Q: A phenylalanine juts from a loop of this target, between an arginine and a tyrosine. The protein is acyloxyacyl hydrolase from the Alteromonas/Salinimonas group, and the design is an 87-residue minibinder.

Target: MKKKHTYAVGSFALITALTALPSYAQSQSQDKFGELKVGAAIWNVMDDADRSAAHVAYIHKPLKRFYGIQPSALVIWADEGQHYYSLGAHKELYRNGRFFTSIAFHAGLVDSPEELGDNVEFYSALSAHYQLTERWAVEAEIGHISNGGLGETNPGSEGITLSLRYKL

Starting binder: MAKKGKGGKGKKKKKKKKKKLKKKLIRLFFKYQLILIVAIYVTAFVEYFAEENGIENEEVLDEVEEVAEKAMKETLKEMEKVIKEMQ

Predicted complex (target, then binder):
């Protein structure tokens, strides 16, 4: 049995604390936009690893008014008809040359195979990236999705995603 | 990613109060994150729209930032209060 509340609280505390830290990210970009991300994921990795999904996201340019935090939108299309639609934030944590790490937090809605209605779910993630060219990077990400204890049950899930990111 | 179905109960008055405080803390944490998400989206939209139309936006963005920071700080103070109550 998993202790979902402990993991969720830890992820939220990390993102909150990072809003106060100075950023190593390039916040003086002259770009108007940010990056597109397309990835493939395996979910339920702490159990049977029995779900696959595609992740598609837009990660906007860092906002200097908000400590280099990047507005973002994330869609996850899982097998067996489950879809997740979310808005959130990304923050670069560390950079050494071409290598950099980030955290992310999204709030969104998941539909279900039995209903057209949605459930509120939160996605928290930690990622590592390697910049291949000026426009392309590869990404590995670990993530956690749960309803944060707002539902009657909170089974949650952990996933691993490998992605390409493209600077617009 | 599917939700897995996936207990333990007991005790009396102290456990029920601590459980209520944990739920309140989690809700405050989500409130903080949602305020942040709304603020950064509004900022991004205003910046893009103003730049495309050659409009000055500094005063509007300063107000958005100021309101958001105040709300986030108030939420953090509420979280600190709950944490002290749990001790």
């Amino acid at each position: 049995m998993k202790k979902k509340h402990t993991y969720a609280v830890g992820s939220f505390a990390l993102i909150t604390a990072l809003t106060a830290l100075p950023s190593y990210a390039q916040s003086q970009s002259q770009d108007k936009f940010g990056e597109l991300k397309v990835g493939a994921a395996i979910w339920n990795v702490m159990d049977d690893a029995d779900r696959s999904a595609a992740h598609v996201a837009y990660i906007h340019k860092p906002l200097k008014r908000f400590y280099g935090i990047q507005p973002s939108a994330l869609v996850i299309w899982a097998d067996e008809g489950q879809h997740y639609y979310s808005l959130g934030a990304h923050k670069e944590l560390y950079r050494n040359g071409r290598f950099f790490t980030s955290i992310a937090f999204h709030a969104g809605l998941v539909d279900s195979p039995e209903e057209l209605g949605d459930n509120v779910e939160f996605y928290s993630a930690l990622s590592a990236h390697y910049q291949l060219t000026e426009r392309w990077a590869v990404e590995a990400e670990i993530g956690h999705i749960s309803n944060g204890g707002l539902g009657e049950t909170n089974p949650g899930s952990e996933g691993i995603t490998l992605s390409l990111r493209y600077k617009l | 990613m599917a939700k897995k179905g996936k207990g333990g109960k007991g005790k009396k008055k102290k456990k029920k109060k601590k459980k209520k405080l944990k739920k309140k803390l989690i809700r405050l944490f989500f409130k903080y994150q949602l305020i942040l998400i709304v603020a950064i989206y509004v900022t991004a939209f205003v910046e893009y729209f103003a730049e495309e139309n050659g409009i000055e936006n500094e005063e509007v963005l300063d107000e958005v930032e100021e309101v958001a920071e105040k709300a986030m700080k108030e939420t953090l103070k509420e979280m600190e209060k709950v944490i002290k109550e749990m001790q």

How do they meet?

A: The binder's two helices cradle that phenylalanine, F66, while acidic side chains pair with target R65. The first helix also lies across the target's strands. All structures and effects on binding here are computed, with no experimental test.

Q: Binder L61 rests against target R65, and L76 grazes target T16. What does L61Q/L76M do?

A: It ranks far below the start. No reliable placement emerges, so there are no new contacts to explain why.

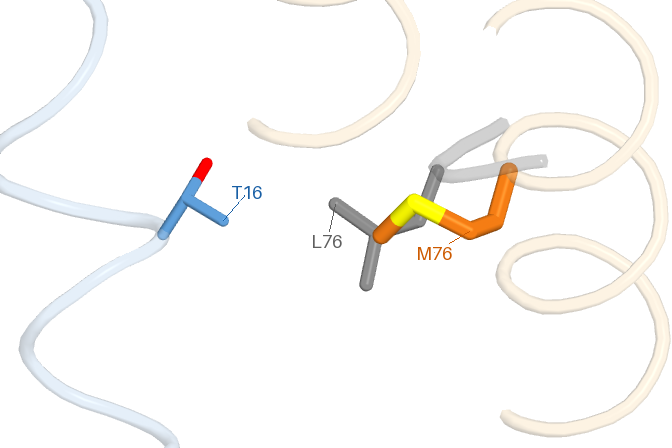
L76M near target T16, with the old side chain gray, the new one orange and target residues blue. Only one of the repeated predictions is pictured each time, with dashes for its possible hydrogen bonds; the text counts only contacts that most of the models share.

Q: And L61W/E69F? Binder E69 hydrogen-bonds to target Y67.

A: A large predicted loss, with the binding mode uncertain. Phenylalanine cannot keep that bond, though tryptophan's bulk could also matter.

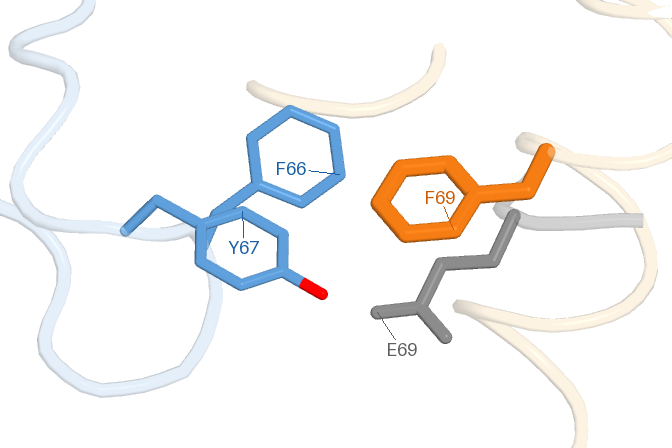
E69F with target F66 and Y67.

Q: G5I/E65D changes a loop glycine without lasting contacts and a glutamate that salt-bridges target R65 and touches F66. What happens?

A: The mutant ranks much lower and cannot be placed with confidence. The shorter aspartate may reach that loop poorly.

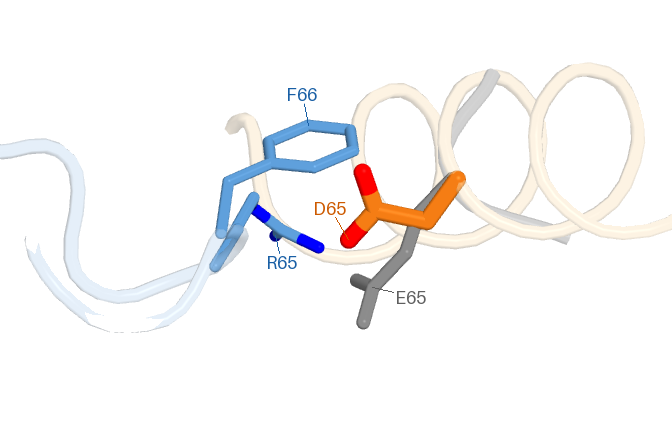
E65D overlaid on the earlier pose, beside target R65 and F66.

Q: What about A2L/A39L? Binder A2 has no regular partner, while A39 sits against target F66.

A: It is predicted to be very damaging, and the arrangement is unresolved. Leucine may be too large beside F66.

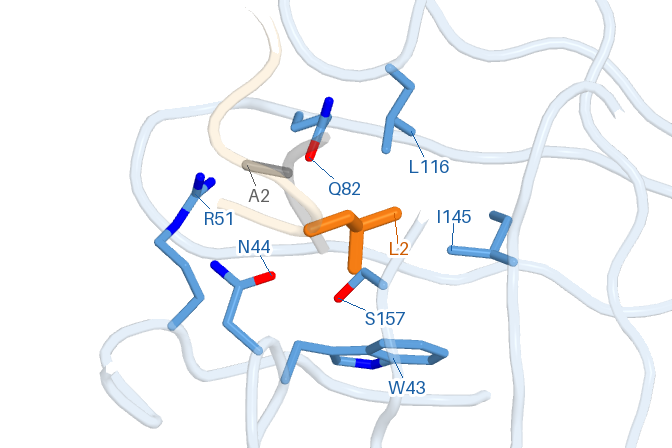
A2L with target residues including W43, N44 and R51.

Q: Binder K4 makes no stable contact. Y41 lies on target P71, S72 and L87, hydrogen-bonding to the backbone of S72 and A73. How does K4R/Y41F fare?

A: It ranks higher and becomes the parent sequence for further edits. R4 stays unengaged, and F41 keeps the packing without the hydrogen bonds, suggesting that the hydroxyl is dispensable.

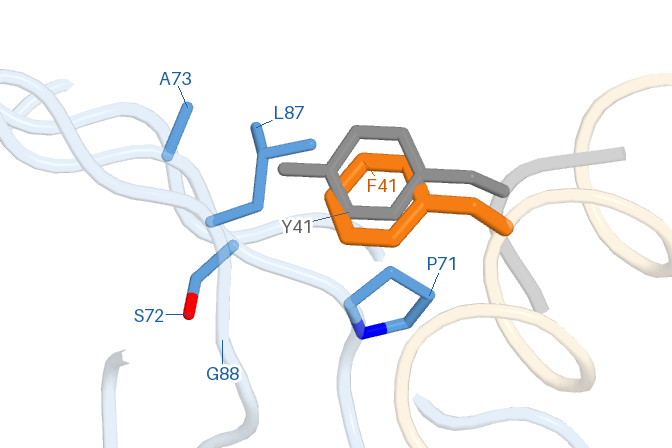
Y41F among target P71, S72, A73 and L87.

Q: A39V/A44S/L61D alters the contacts with target F66 and R65, plus an alanine skimming target H60, L63 and P71. The result?

A: It is predicted to weaken binding greatly, leaving no dependable geometry. Crowding at F66 or lost nonpolar contact could contribute.

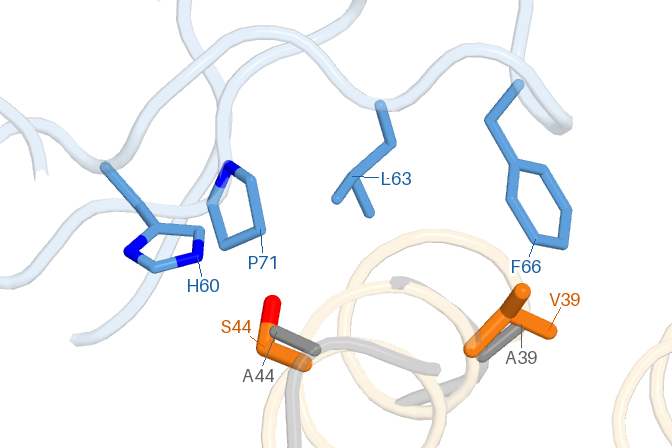
A44S and A39V overlaid on the earlier pose, with target H60, L63, F66 and P71.

Q: And K23Y/Q33M/T43W? Binder K23 lacks a steady partner, Q33 touches target F105, and T43 touches target L63 and F66.

A: This ranks far lower, without a trustworthy complex. Tryptophan may not fit threonine's space, but its effect is not isolated.

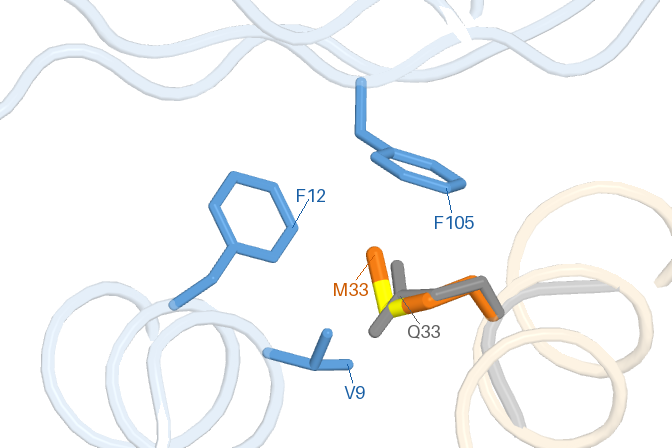
Q33M overlaid on the earlier pose, with target V9, F12 and F105.

Q: Binder I37 covers target L87 and G88, beside the patch under F41. What comes of I37T/F41L?

A: The predicted loss is large, and the binder's position is unclear. Two smaller side chains plausibly leave the strands poorly covered.

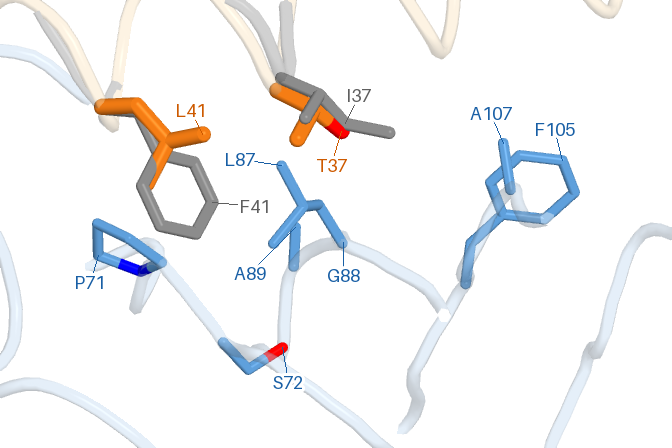
F41L and I37T overlaid on the earlier pose, with target P71, S72, L87 and G88.

Q: Binder F30 meets target F105, F122, G148 and L150; I40 meets target L63, F66, I69, P71 and A89; L61 meets target R65. What of F30W/I40S/L61Y?

A: A large predicted gain makes it the parent sequence. The binder shifts, putting W30 on target F105 and F122, S40 on F66 and P71, and Y61 on R65. Binder F29, T43 and A44 gain contacts with target I15, R65 and L63, respectively, while binder D62 and E65 lose their salt bridges and I37 leaves target L87. The new seating may explain the gain, which no single edit can claim.

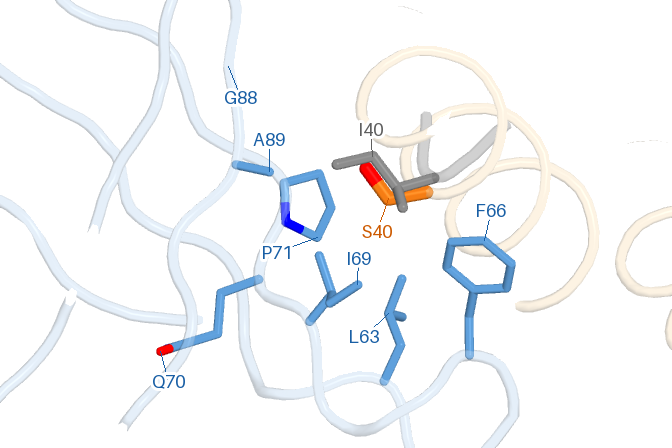
I40S among target L63, F66, I69, P71 and A89.

Q: Binder K23 now brushes target G149 and G151, and E65 touches and hydrogen-bonds to target Y67. How does K23R/E65K compare?

A: It is predicted to be advantageous, and both edits carry forward. R23 hydrogen-bonds to the backbone of target G151, perhaps anchoring that glycine-rich loop, which binder R27 also reaches. K65 still lies against target Y67.

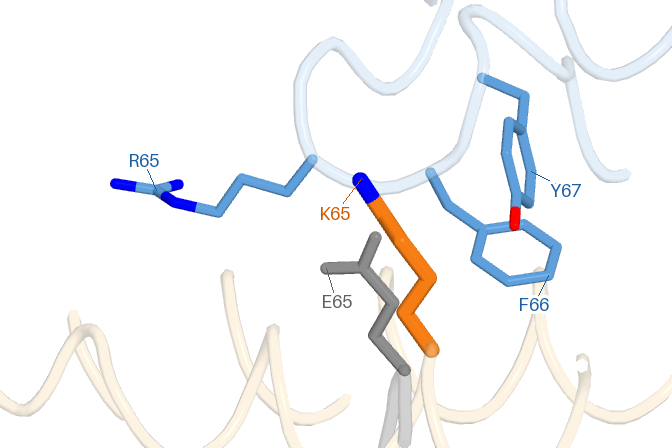
Binder E65K beside target R65, F66 and Y67.

Q: Consider A44F/L76I/I83E. Those residues touch target L63, the F12 and T16 pair, and A8, respectively.

A: It ranks about level, so the parent sequence stays. F44 adds target H60 and P71, I76 meets target A13, T16 and A17, and E83 hydrogen-bonds to the target backbone at G10, F12 and A13. Losses elsewhere may offset these additions.

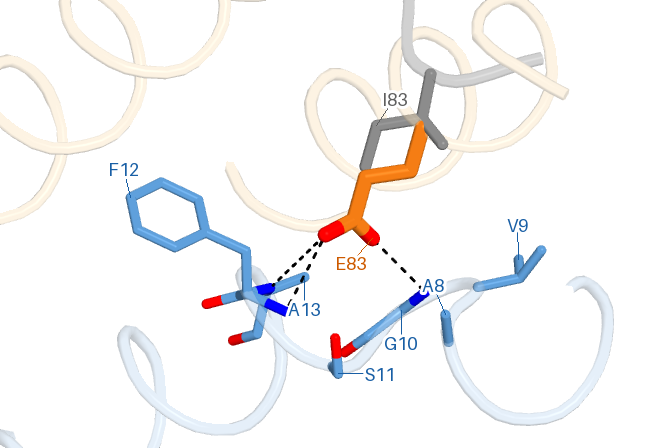
I83E beside target A8, G10, F12 and A13.

Q: Binder W30 lies on target F105, F122 and Y123, Q33 on F105, and F41 on P71, S72 and L87. What does W30N/Q33L/F41H do?

A: It is predicted to be tolerated, with no real change, and is not kept. N30 retains only target F122, and L33 keeps F105. H41 preserves the ring's packing and hydrogen-bonds to the target backbone at S72 and G88, possibly compensating.

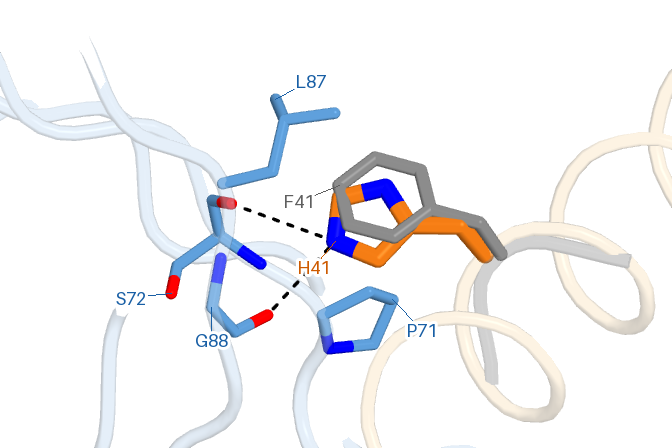
F41H among target P71, S72, L87 and G88.

Q: R23K/S40I restores two starting residues, where arginine bonds to target G151 and serine touches target F66 and P71. What follows?

A: The mutant ranks lower. K23 loses the bond, while I40 regains target I69 and A89. The missing anchor or the added bulk could be responsible.

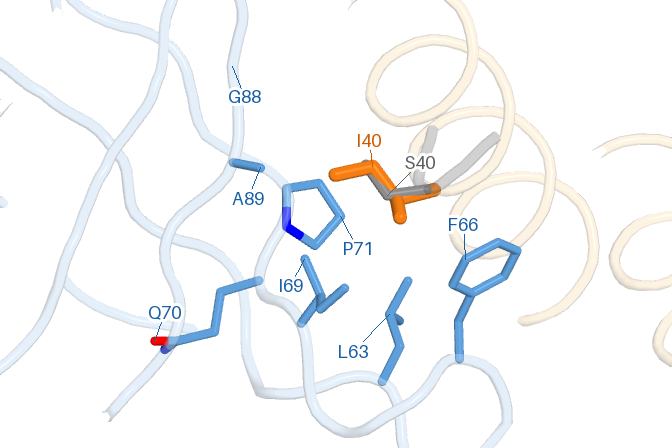
S40I among target F66, I69, P71 and A89.

Q: And I37Q/K65W, with binder I37 on target G88 and K65 on target Y67?

A: Predicted binding weakens sharply. The binder sits differently, with Q37 hydrogen-bonding to the backbone of target S72 and W65 against target L63, R65 and F66. These contacts may come at the expense of a better overall fit.

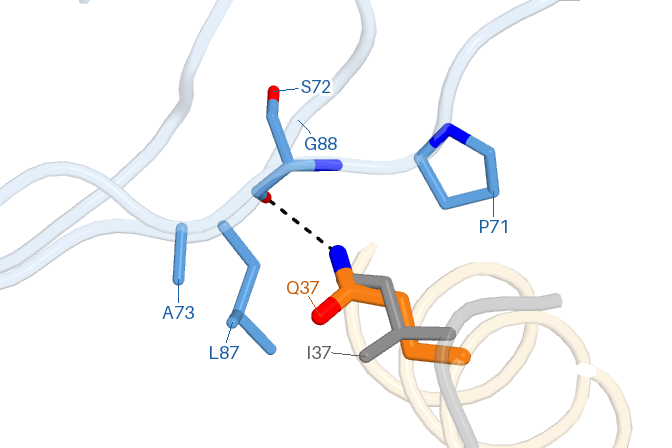
I37Q near target P71, S72 and G88, with the old binder overlaid on the new pose.

Q: What about W30Y/T43Q/K84L? Binder W30 covers the aromatic patch, T43 touches target L63, R65 and F66, and K84 touches target H5.

A: A predicted loss. Y30 meets target F122 and G148 but leaves F105 and Y123, Q43 drops target R65, and L84 has no lasting contact. Thinner packing is a plausible cause.

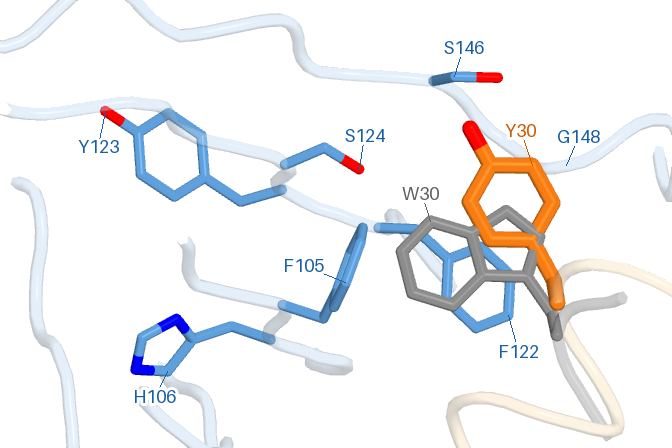
W30Y with target F105, F122, Y123 and G148.

Q: Which design ranks highest overall?

A: The one carrying K4R/K23R/F30W/I40S/Y41F/L61Y/E65K, which ranks far above the start and has a confidently modelled interface.

Final binder: MAKRGKGGKGKKKKKKKKKKLKRKLIRLFWKYQLILIVASFVTAFVEYFAEENGIENEEVYDEVKEVAEKAMKETLKEMEKVIKEMQ

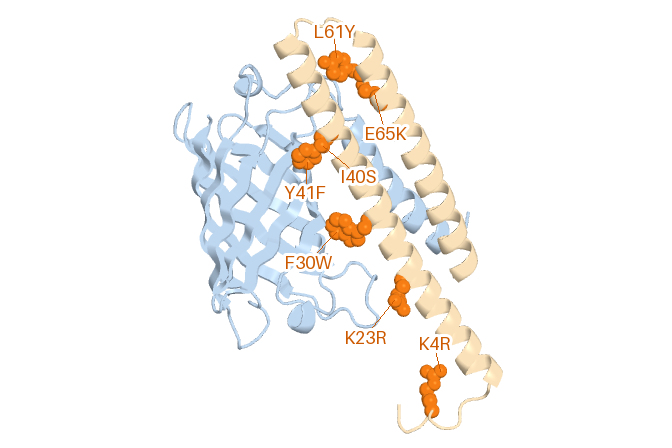
The final complex, with the target pale blue, the binder pale orange and changed side chains as orange spheres.

Q: What does this target want from a binder?

A: The predictions favor compact side chains at binder 39, 40 and 43 around target F66. On the strands, they favor a ring at binder 41, phenylalanine or possibly histidine, and isoleucine at 37. Tryptophan at 30 suits target F105 and F122, though it is replaceable in one combination. At the edges, the best model has binder R23 bonding to the target backbone, Y61 against target R65, E69 bonding to target Y67, and glutamates 47, 52 and 58 pairing with the target's basic loop residues.

They disfavor mutants with larger residues at 39 or 43, or polar ones at 37. Because every edit comes with others, each of these preferences remains an inference.